# Substitutions in a nanobody designed against a bacterial system killer suppression protein

The target was a bacterial system killer suppression protein, or possibly one domain of it.

Target sequence: MDINFATQKLTKIFNSEKLLRKEYGSENVRIIIRRMMVLRAAPTLEDVSHRPPERRHELKRARKGKFTVDLKQPYRLIFKPNHKPLPKKDDGGIDIKRVTAITILGVEDYH

Starting nanobody, numbered sequentially rather than by an antibody scheme: DVQLQASGGGSVQAGGSLRLSCVASQNILTKYVNGWYRQVPGSQRERVALIYKDFSVYAGSVEGRFTISRDNAKNSIYLQMNNLKPEDSAVYYCRAYDKRSYWGQGTQVTVSS

Co-folded model of the target and the binder:
Amino acid sequence: MDINFATQKLTKIFNSEKLLRKEYGSENVRIIIRRMMVLRAAPTLEDVSHRPPERRHELKRARKGKFTVDLKQPYRLIFKPNHKPLPKKDDGGIDIKRVTAITILGVEDYH
Amino acid sequence: DVQLQASGGGSVQAGGSLRLSCVASQNILTKYVNGWYRQVPGSQRERVALIYKDFSVYAGSVEGRFTISRDNAKNSIYLQMNNLKPEDSAVYYCRAYDKRSYWGQGTQVTVSS
């Protein structure tokens, strides 16, 4: 999929393994790189597995329309579809079979 | 433009091993995300393994049994498949990805119980 980043700061961090390691630690940097490989290689968001290790899922309530994949617990990589208009199913839900572009919003940290 | 030639499929009994090979017509394997995918008739093609630089990713169902590797001098990627199970039976496709996808023609793997 096509990937961009919500901020210039995120763009800088995610384009440098050294900055990724500084920001998220050595264990998470290796996992982040692997998740980014999967996201880049996936033709659509449907092709990102909802099973381990990625566990892709849509957030609920006020964060509906945003998605996560697992990092090292409790961390998650959060992103959203980057389409205008958003591809929708007949029921109004996001059609992940037609999501081909995403924006990385960051890493969730429960600390 | 870029052609990928997959080979090494065949029939094997459960617990057996096979090694798949994929040769590229150009040296694109060093800069791209390369991988193996598999498809059972009537199902969508699924990711088996990816390789990029020194990083590898595996589907959970094959981790510990399959190993992806590459030989840059031969423009090739490999999938070593050990301890094969009947559920590993599929057509296996190699892929090279940057902005576009380049796919091999596929090679059949059949694992009998």

However plausible they seem, the structures and binding effects described here were computed and not measured.

(1) The first mutant carried S56D in CDR2 of the nanobody, where S56 formed a backbone hydrogen bond with target R34. The substitution left the predicted hold on the target about as it was in the parent sequence, meaning the best design so far. D56 made the same hydrogen bond and formed no salt bridge with the arginine. A bond made through the backbone depends little on the side chain, which probably explains the tolerance. S56 was retained.

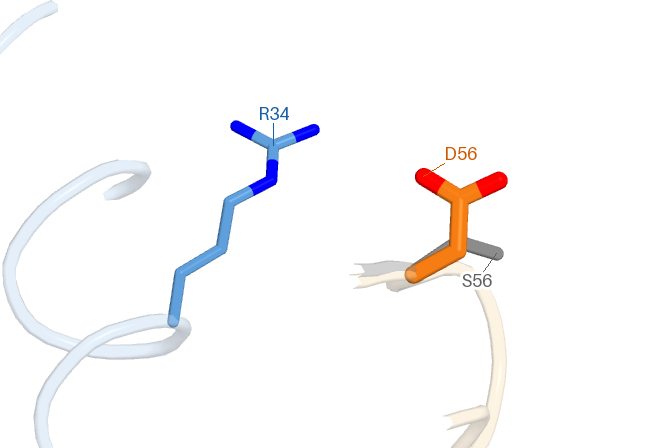
Close-up of S56D beside target R34, with the old side chain in gray, the new one in orange and the target in blue. These views use one predicted model apiece and draw its polar contacts as dashes; only those that persist from model to model count as bonds in the text.

(2) I51F enlarged a CDR2 residue that only grazed target M37. With this substitution, the nanobody was predicted to bind about equally well. F51 was just as marginal to the interface, and binder F55 lost its contact with target R30 at no evident cost. The added ring apparently found no target surface to cover, and I51 was kept.

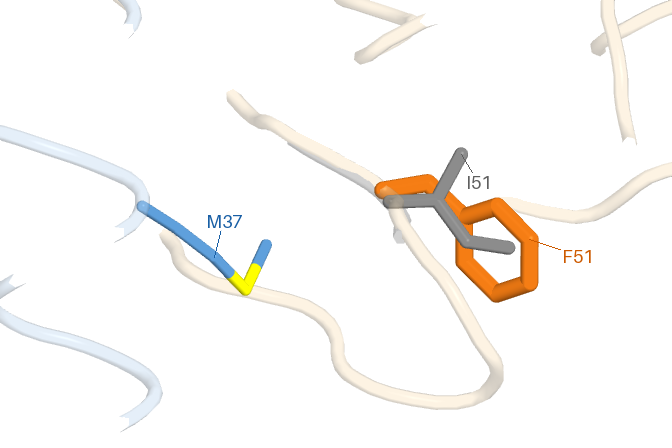
Close-up of I51F with target M37.

(3) F55M replaced a CDR2 aromatic ring that lay against R30, I33 and M37 on a target helix. Of the parent sequence and the mutant, the better predicted binder was the parent. M55 touched target I33, R34 and M37 but not R30, and binder L50 lost its contact with target A41. Methionine is hydrophobic but more flexible than phenylalanine, although the contact changes did not establish why it fared worse. The substitution was discarded.

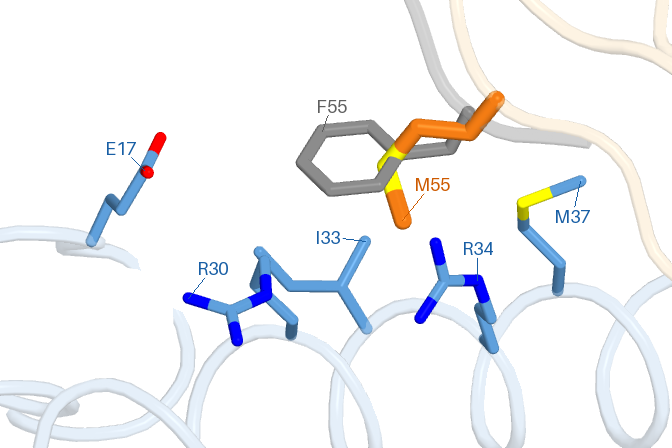
Close-up of F55M with target E17, R30, I33, R34 and M37.

(4) L50Q put an amide in place of a CDR2 leucine that rested on target M37 and A41. It left the modelled hold on the target looser than that of the parent sequence. The mutant could not be placed on the target with confidence, so no contacts were assigned to Q50. Methionine and alanine offer an amide little in exchange for the water it must shed, which may account for the loss. L50 stayed.

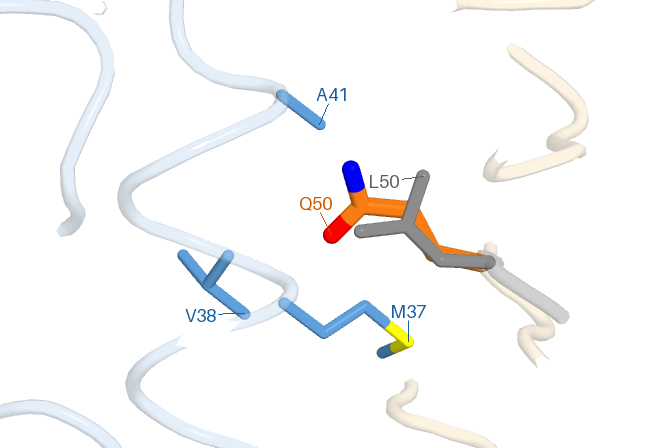
Close-up of L50Q with target M37, V38 and A41.

(5) V57Q altered a CDR2 valine that sat against target R34, M37 and V38. When this substitution was made, the nanobody was predicted to bind worse. Its position on the target was again too uncertain for contacts to be read. A compact, nonpolar side chain presumably suited this largely hydrophobic part of the helix better than a longer, polar one. The parent sequence kept V57.

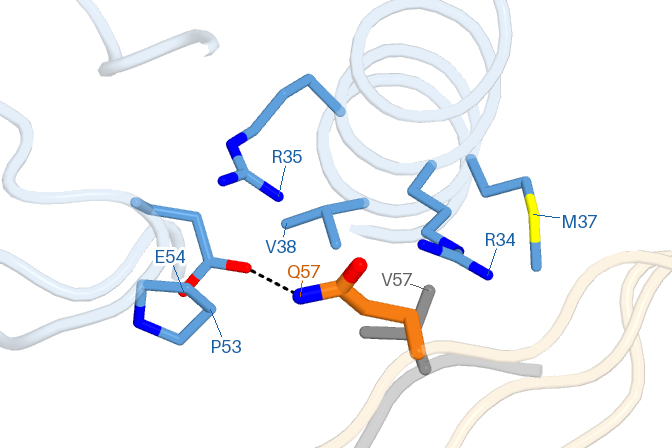
Close-up of V57Q with target R34, M37, V38 and neighbouring residues.

(6) L50D introduced a negative charge where the leucine contacted target M37 and A41. Between the two sequences, the parent was the better predicted binder by a wide margin. No reliable binding arrangement emerged for the mutant. Aspartate gives up leucine's hydrophobic surface and is costly to bury without a counter-charge, so this result and that of L50Q both suggested a need for a nonpolar residue here. The mutant was set aside.

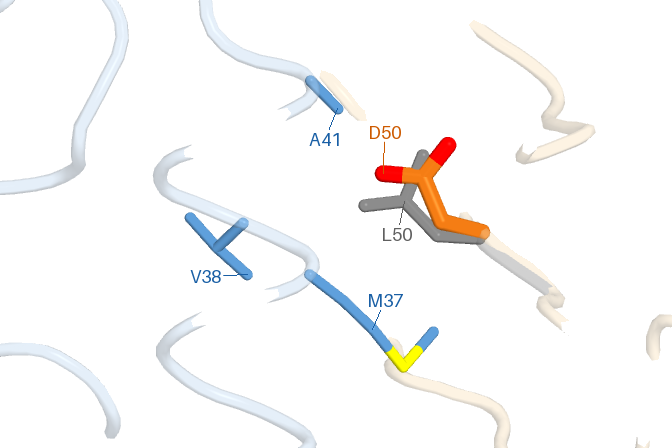
Close-up of L50D with target M37, V38 and A41, the mutant superimposed on the pose of the parent sequence.

(7) V33I added a carbon to a CDR1 residue that made only glancing contact with target A41. It left the predicted hold on the target tighter than that of the parent sequence. I33 of the nanobody packed against both R40 and A41 of the target. The longer side chain probably closed a small gap while keeping the branched, nonpolar character of valine, which suits an alanine and the aliphatic stem of an arginine. This mutant became the parent sequence.

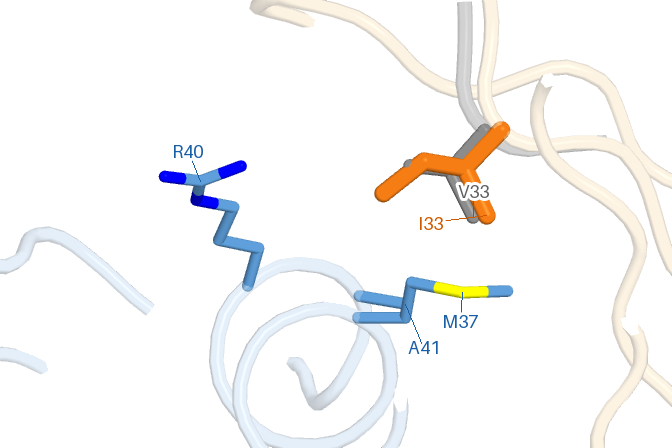
Close-up of V33I with target M37, R40 and A41.

(8) F55L exchanged the phenylalanine, which in the new parent touched target R30, I33, R34 and M37, for a smaller aliphatic residue. The nanobody was expected to bind about as well with the substitution as without it. L55 reached only target I33, and binder Y97 no longer lay against target R40. The contacts did not explain why so much packing could be lost without penalty, particularly as methionine had been unfavorable in the earlier parent. F55L was not adopted.

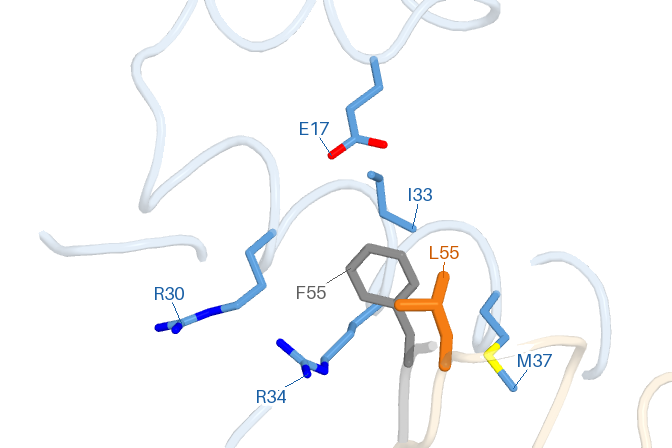
Close-up of F55L with target E17, R30, I33, R34 and M37.

(9) Y58F removed the hydroxyl from a CDR2 tyrosine that barely reached P53, in a target loop. Neither the parent sequence nor the mutant was clearly the better predicted binder. F58 remained at the same margin of the interface. The hydroxyl had made no hydrogen bond to the target, so there was probably little to lose by deleting it. Y58 was left in place.

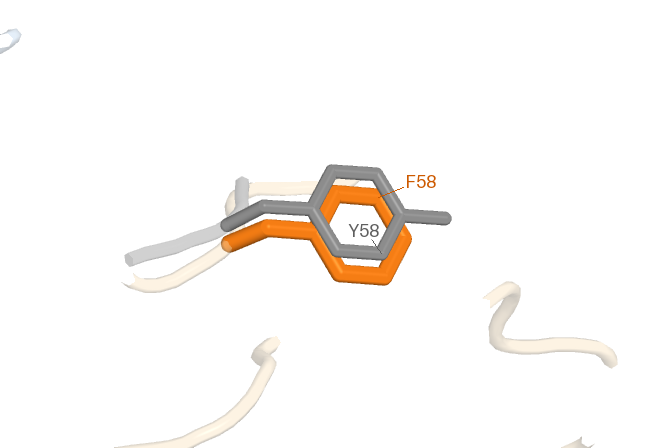
Close-up of Y58F, with no target residue near enough to be drawn.

(10) L50D was tested again, now in the parent containing V33I, where L50 lay against target M37, V38 and A41. The substitution loosened the predicted hold on the target. This time the mutant could be placed, and D50 only brushed target M37 and A41. The penalty was less severe than before but ran in the same direction, consistent with a short, charged side chain failing to cover a hydrophobic patch. The leucine was again retained.

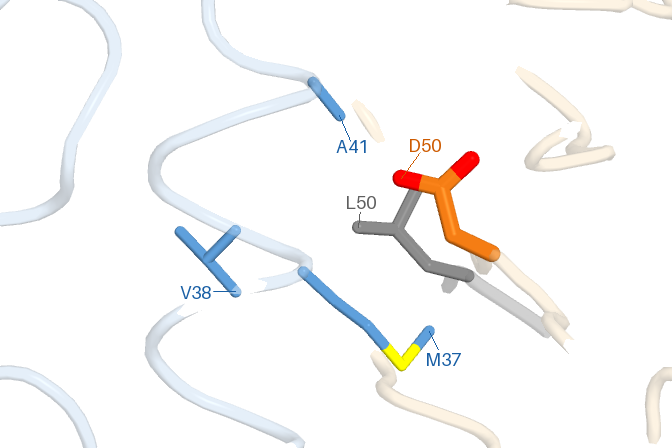
Close-up of L50D in the V33I background, with target M37, V38 and A41.

(11) F55E placed a carboxylate where the ring had contacted target R30, I33, R34 and M37. With this change, the nanobody was predicted to bind about as well as the parent sequence. E55 still touched target I33 and M37 and formed a salt bridge with R34, while binder S56 lost its backbone hydrogen bond to that arginine. The favorable charge pairing may have offset the lost hydrogen bond and reduced packing. The parent sequence was unchanged.

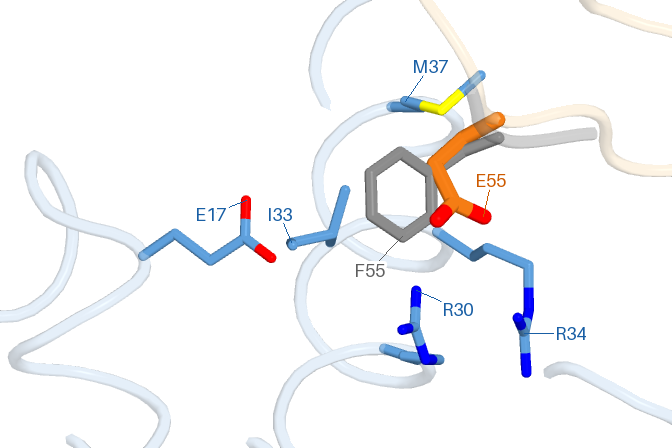
Close-up of F55E with target E17, R30, I33, R34 and M37.

(12) F55Y added a hydroxyl to the same ring, which rested on target R30, I33, R34 and M37. Of the two sequences, the mutant was the better predicted binder. Y55 preserved all of that packing and added a hydrogen bond to target E17. The gain most likely came from reaching a polar partner without surrendering the ring's nonpolar contacts, a combination no earlier replacement here had offered. V33I/F55Y became the parent sequence.

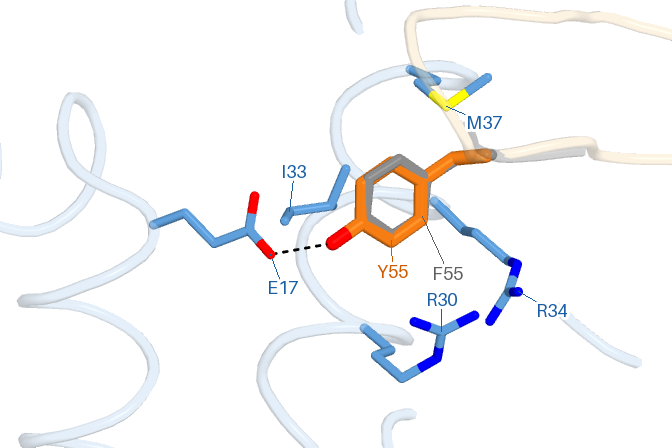
Close-up of F55Y with target E17, R30, I33, R34 and M37.

(13) Y55K substituted lysine for the tyrosine that bonded to target E17 and covered R30, I33, R34 and M37. It left the modelled hold on the target much looser. K55 touched only target I33 and M37 and did not pair with E17, and a new hydrogen bond from framework Q44 of the binder to target D47 did not compensate. Since leucine and glutamate had shed packing without a comparable penalty, the positive charge near target R30 and R34 probably contributed, along with the lost bond to E17. Y55 was kept.

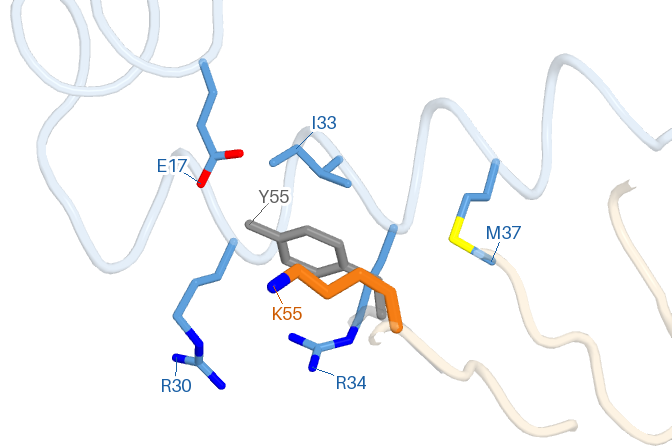
Close-up of Y55K with target E17, R30, I33, R34 and M37.

(14) V57R brought a long, basic side chain to the position where valine met target R34, M37 and V38. When it was introduced, the nanobody was predicted to bind far worse. The modelled complex was too uncertain to define contacts for R57. As with glutamine, excess length and polarity were the likely problems, perhaps compounded by repulsion from target R34. The substitution was rejected.

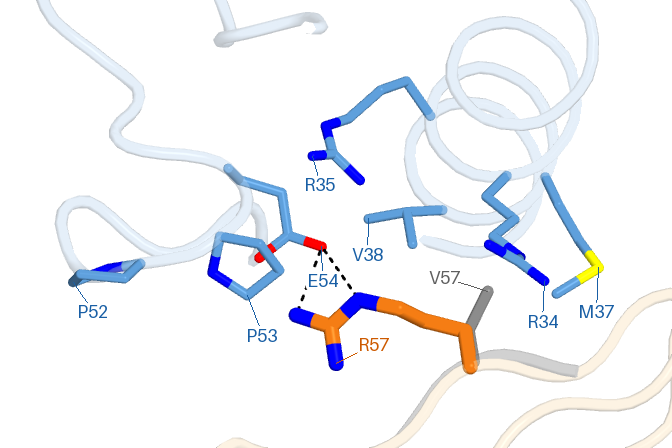
Close-up of V57R with target R34, M37, V38 and neighbouring residues.

(15) Y52P replaced a CDR2 tyrosine that packed against target M37. The parent sequence was by far the better predicted binder of the pair. The mutant sat on the target in a different orientation, with P52 against target A41. Proline removed an aromatic partner for the methionine and also constrained the backbone of the loop carrying binder Y55 and V57. Either effect could have displaced the nanobody, and this mutant did not separate them. Y52 remained.

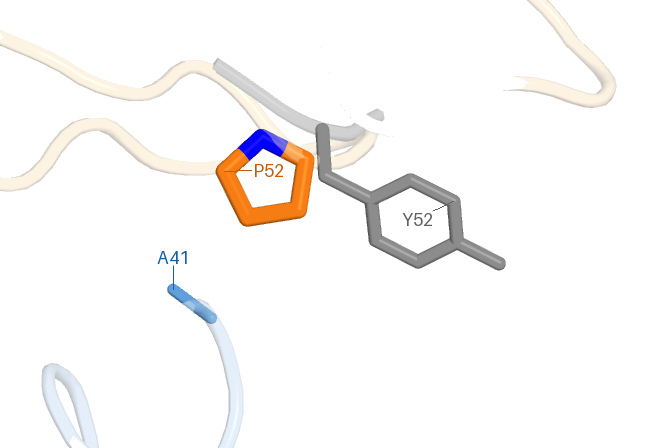
Close-up of Y52P with target A41, the parent nanobody superimposed on the new pose.

(16) V57Y put an aromatic ring in place of the valine that contacted target R34, M37 and V38. The substitution left the predicted hold on the target much looser than that of the parent sequence. Y57 kept contact with target V38, and it touched and hydrogen-bonded to E54 in a target loop. However, it lost target R34 and M37, and binder Y55 also came away from M37. All replacements tested here were larger and more polar than valine, suggesting a snug nonpolar site whose disruption a new hydrogen bond could not repay. V57 was retained.

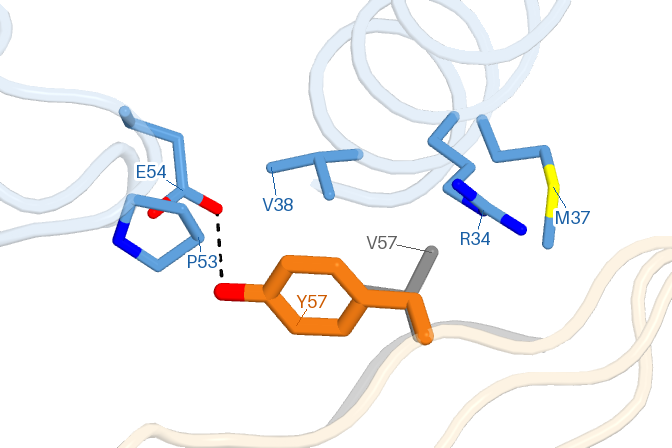
Close-up of V57Y with target R34, M37, V38, P53 and E54.

(17) Y97A truncated a CDR3 tyrosine that lay against target R40 and A41 and hydrogen-bonded to the backbone of R40. With this substitution, the nanobody was predicted to bind better. A97 touched only target A41, but new contacts appeared in the nanobody framework. Binder Y37 bonded to the backbone of target A41 and packed against P43, and binder Q44 bonded to the backbone of target E46. Removing the bulky ring may have let the framework settle closer to the target, outweighing the tyrosine's own interactions. V33I/F55Y/Y97A became the parent sequence.

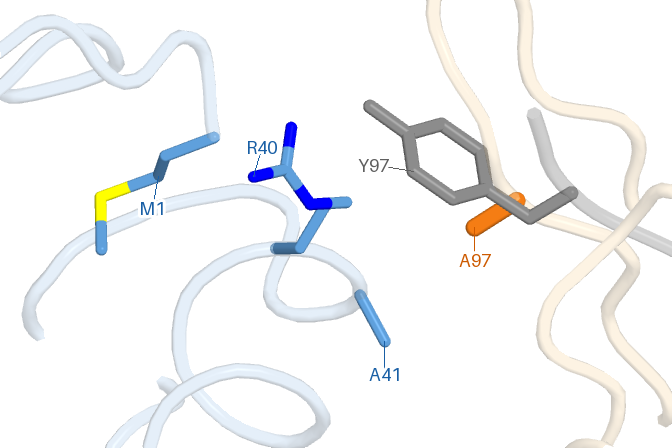
Close-up of Y97A with target M1, R40 and A41.

(18) A97P introduced proline at the CDR3 position where alanine touched target A41. Of the parent sequence and this mutant, the parent was the better predicted binder. P97 still contacted target A41, but binder Y37 lost its packing on target P43, and binder Q44 lost both its hydrogen bond and its packing with target E46. The rigid proline probably altered CDR3 enough to undo the close approach of the framework that alanine had allowed. A97 was kept.

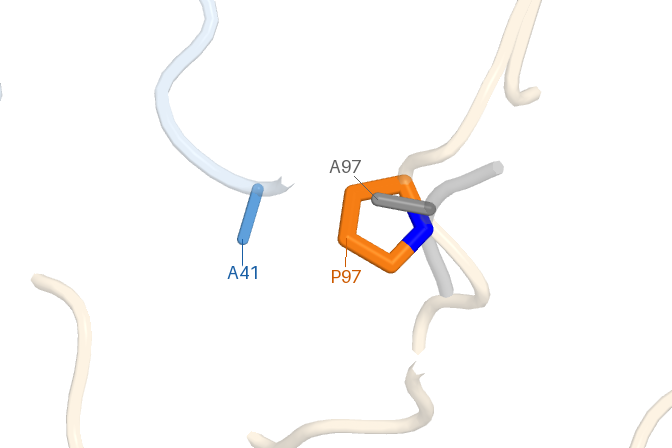
Close-up of A97P with target A41.

The best design overall was V33I/F55Y/Y97A. It was predicted to bind far better than the starting nanobody, and its interface was modelled with confidence.

Final sequence: DVQLQASGGGSVQAGGSLRLSCVASQNILTKYINGWYRQVPGSQRERVALIYKDYSVYAGSVEGRFTISRDNAKNSIYLQMNNLKPEDSAVYYCRAADKRSYWGQGTQVTVSS

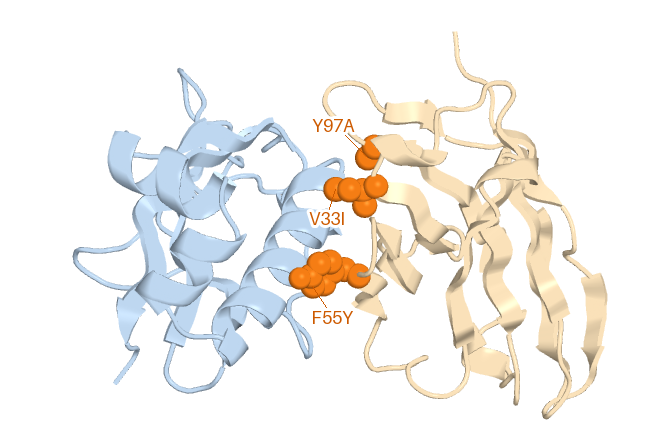
The whole final complex, with the target in pale blue, the nanobody in pale orange and the side chains that differ from the start as orange spheres.

Taken together, the predictions favored a binder that covered the helical target surface around M37, V38 and A41 with closely fitting nonpolar side chains. In this nanobody, that meant leucine at position 50, valine at 57 and isoleucine at 33, with Y52 also resting on target M37. At position 55 they favored tyrosine, whose ring lay across target R30, I33, R34 and M37 while its hydroxyl reached E17. The tested changes at binder positions 51, 56 and 58 made little difference.

At position 97 the predictions favored a small residue, alanine, which appeared to let the framework engage the target beyond A41. In the final model, binder Y37 and R95 hydrogen-bonded to the backbone of target A41 and, with binder R45 and W103, packed around target P43. Binder Q44 bonded to the backbone of target E46, and binder R45 and R47 formed salt bridges with target D47 and E54, respectively, although none of these residues was tested by substitution. The predictions argued against polar or acidic residues at binder position 50, larger and more polar residues at 57, lysine or methionine at 55, and proline at 52 or 97.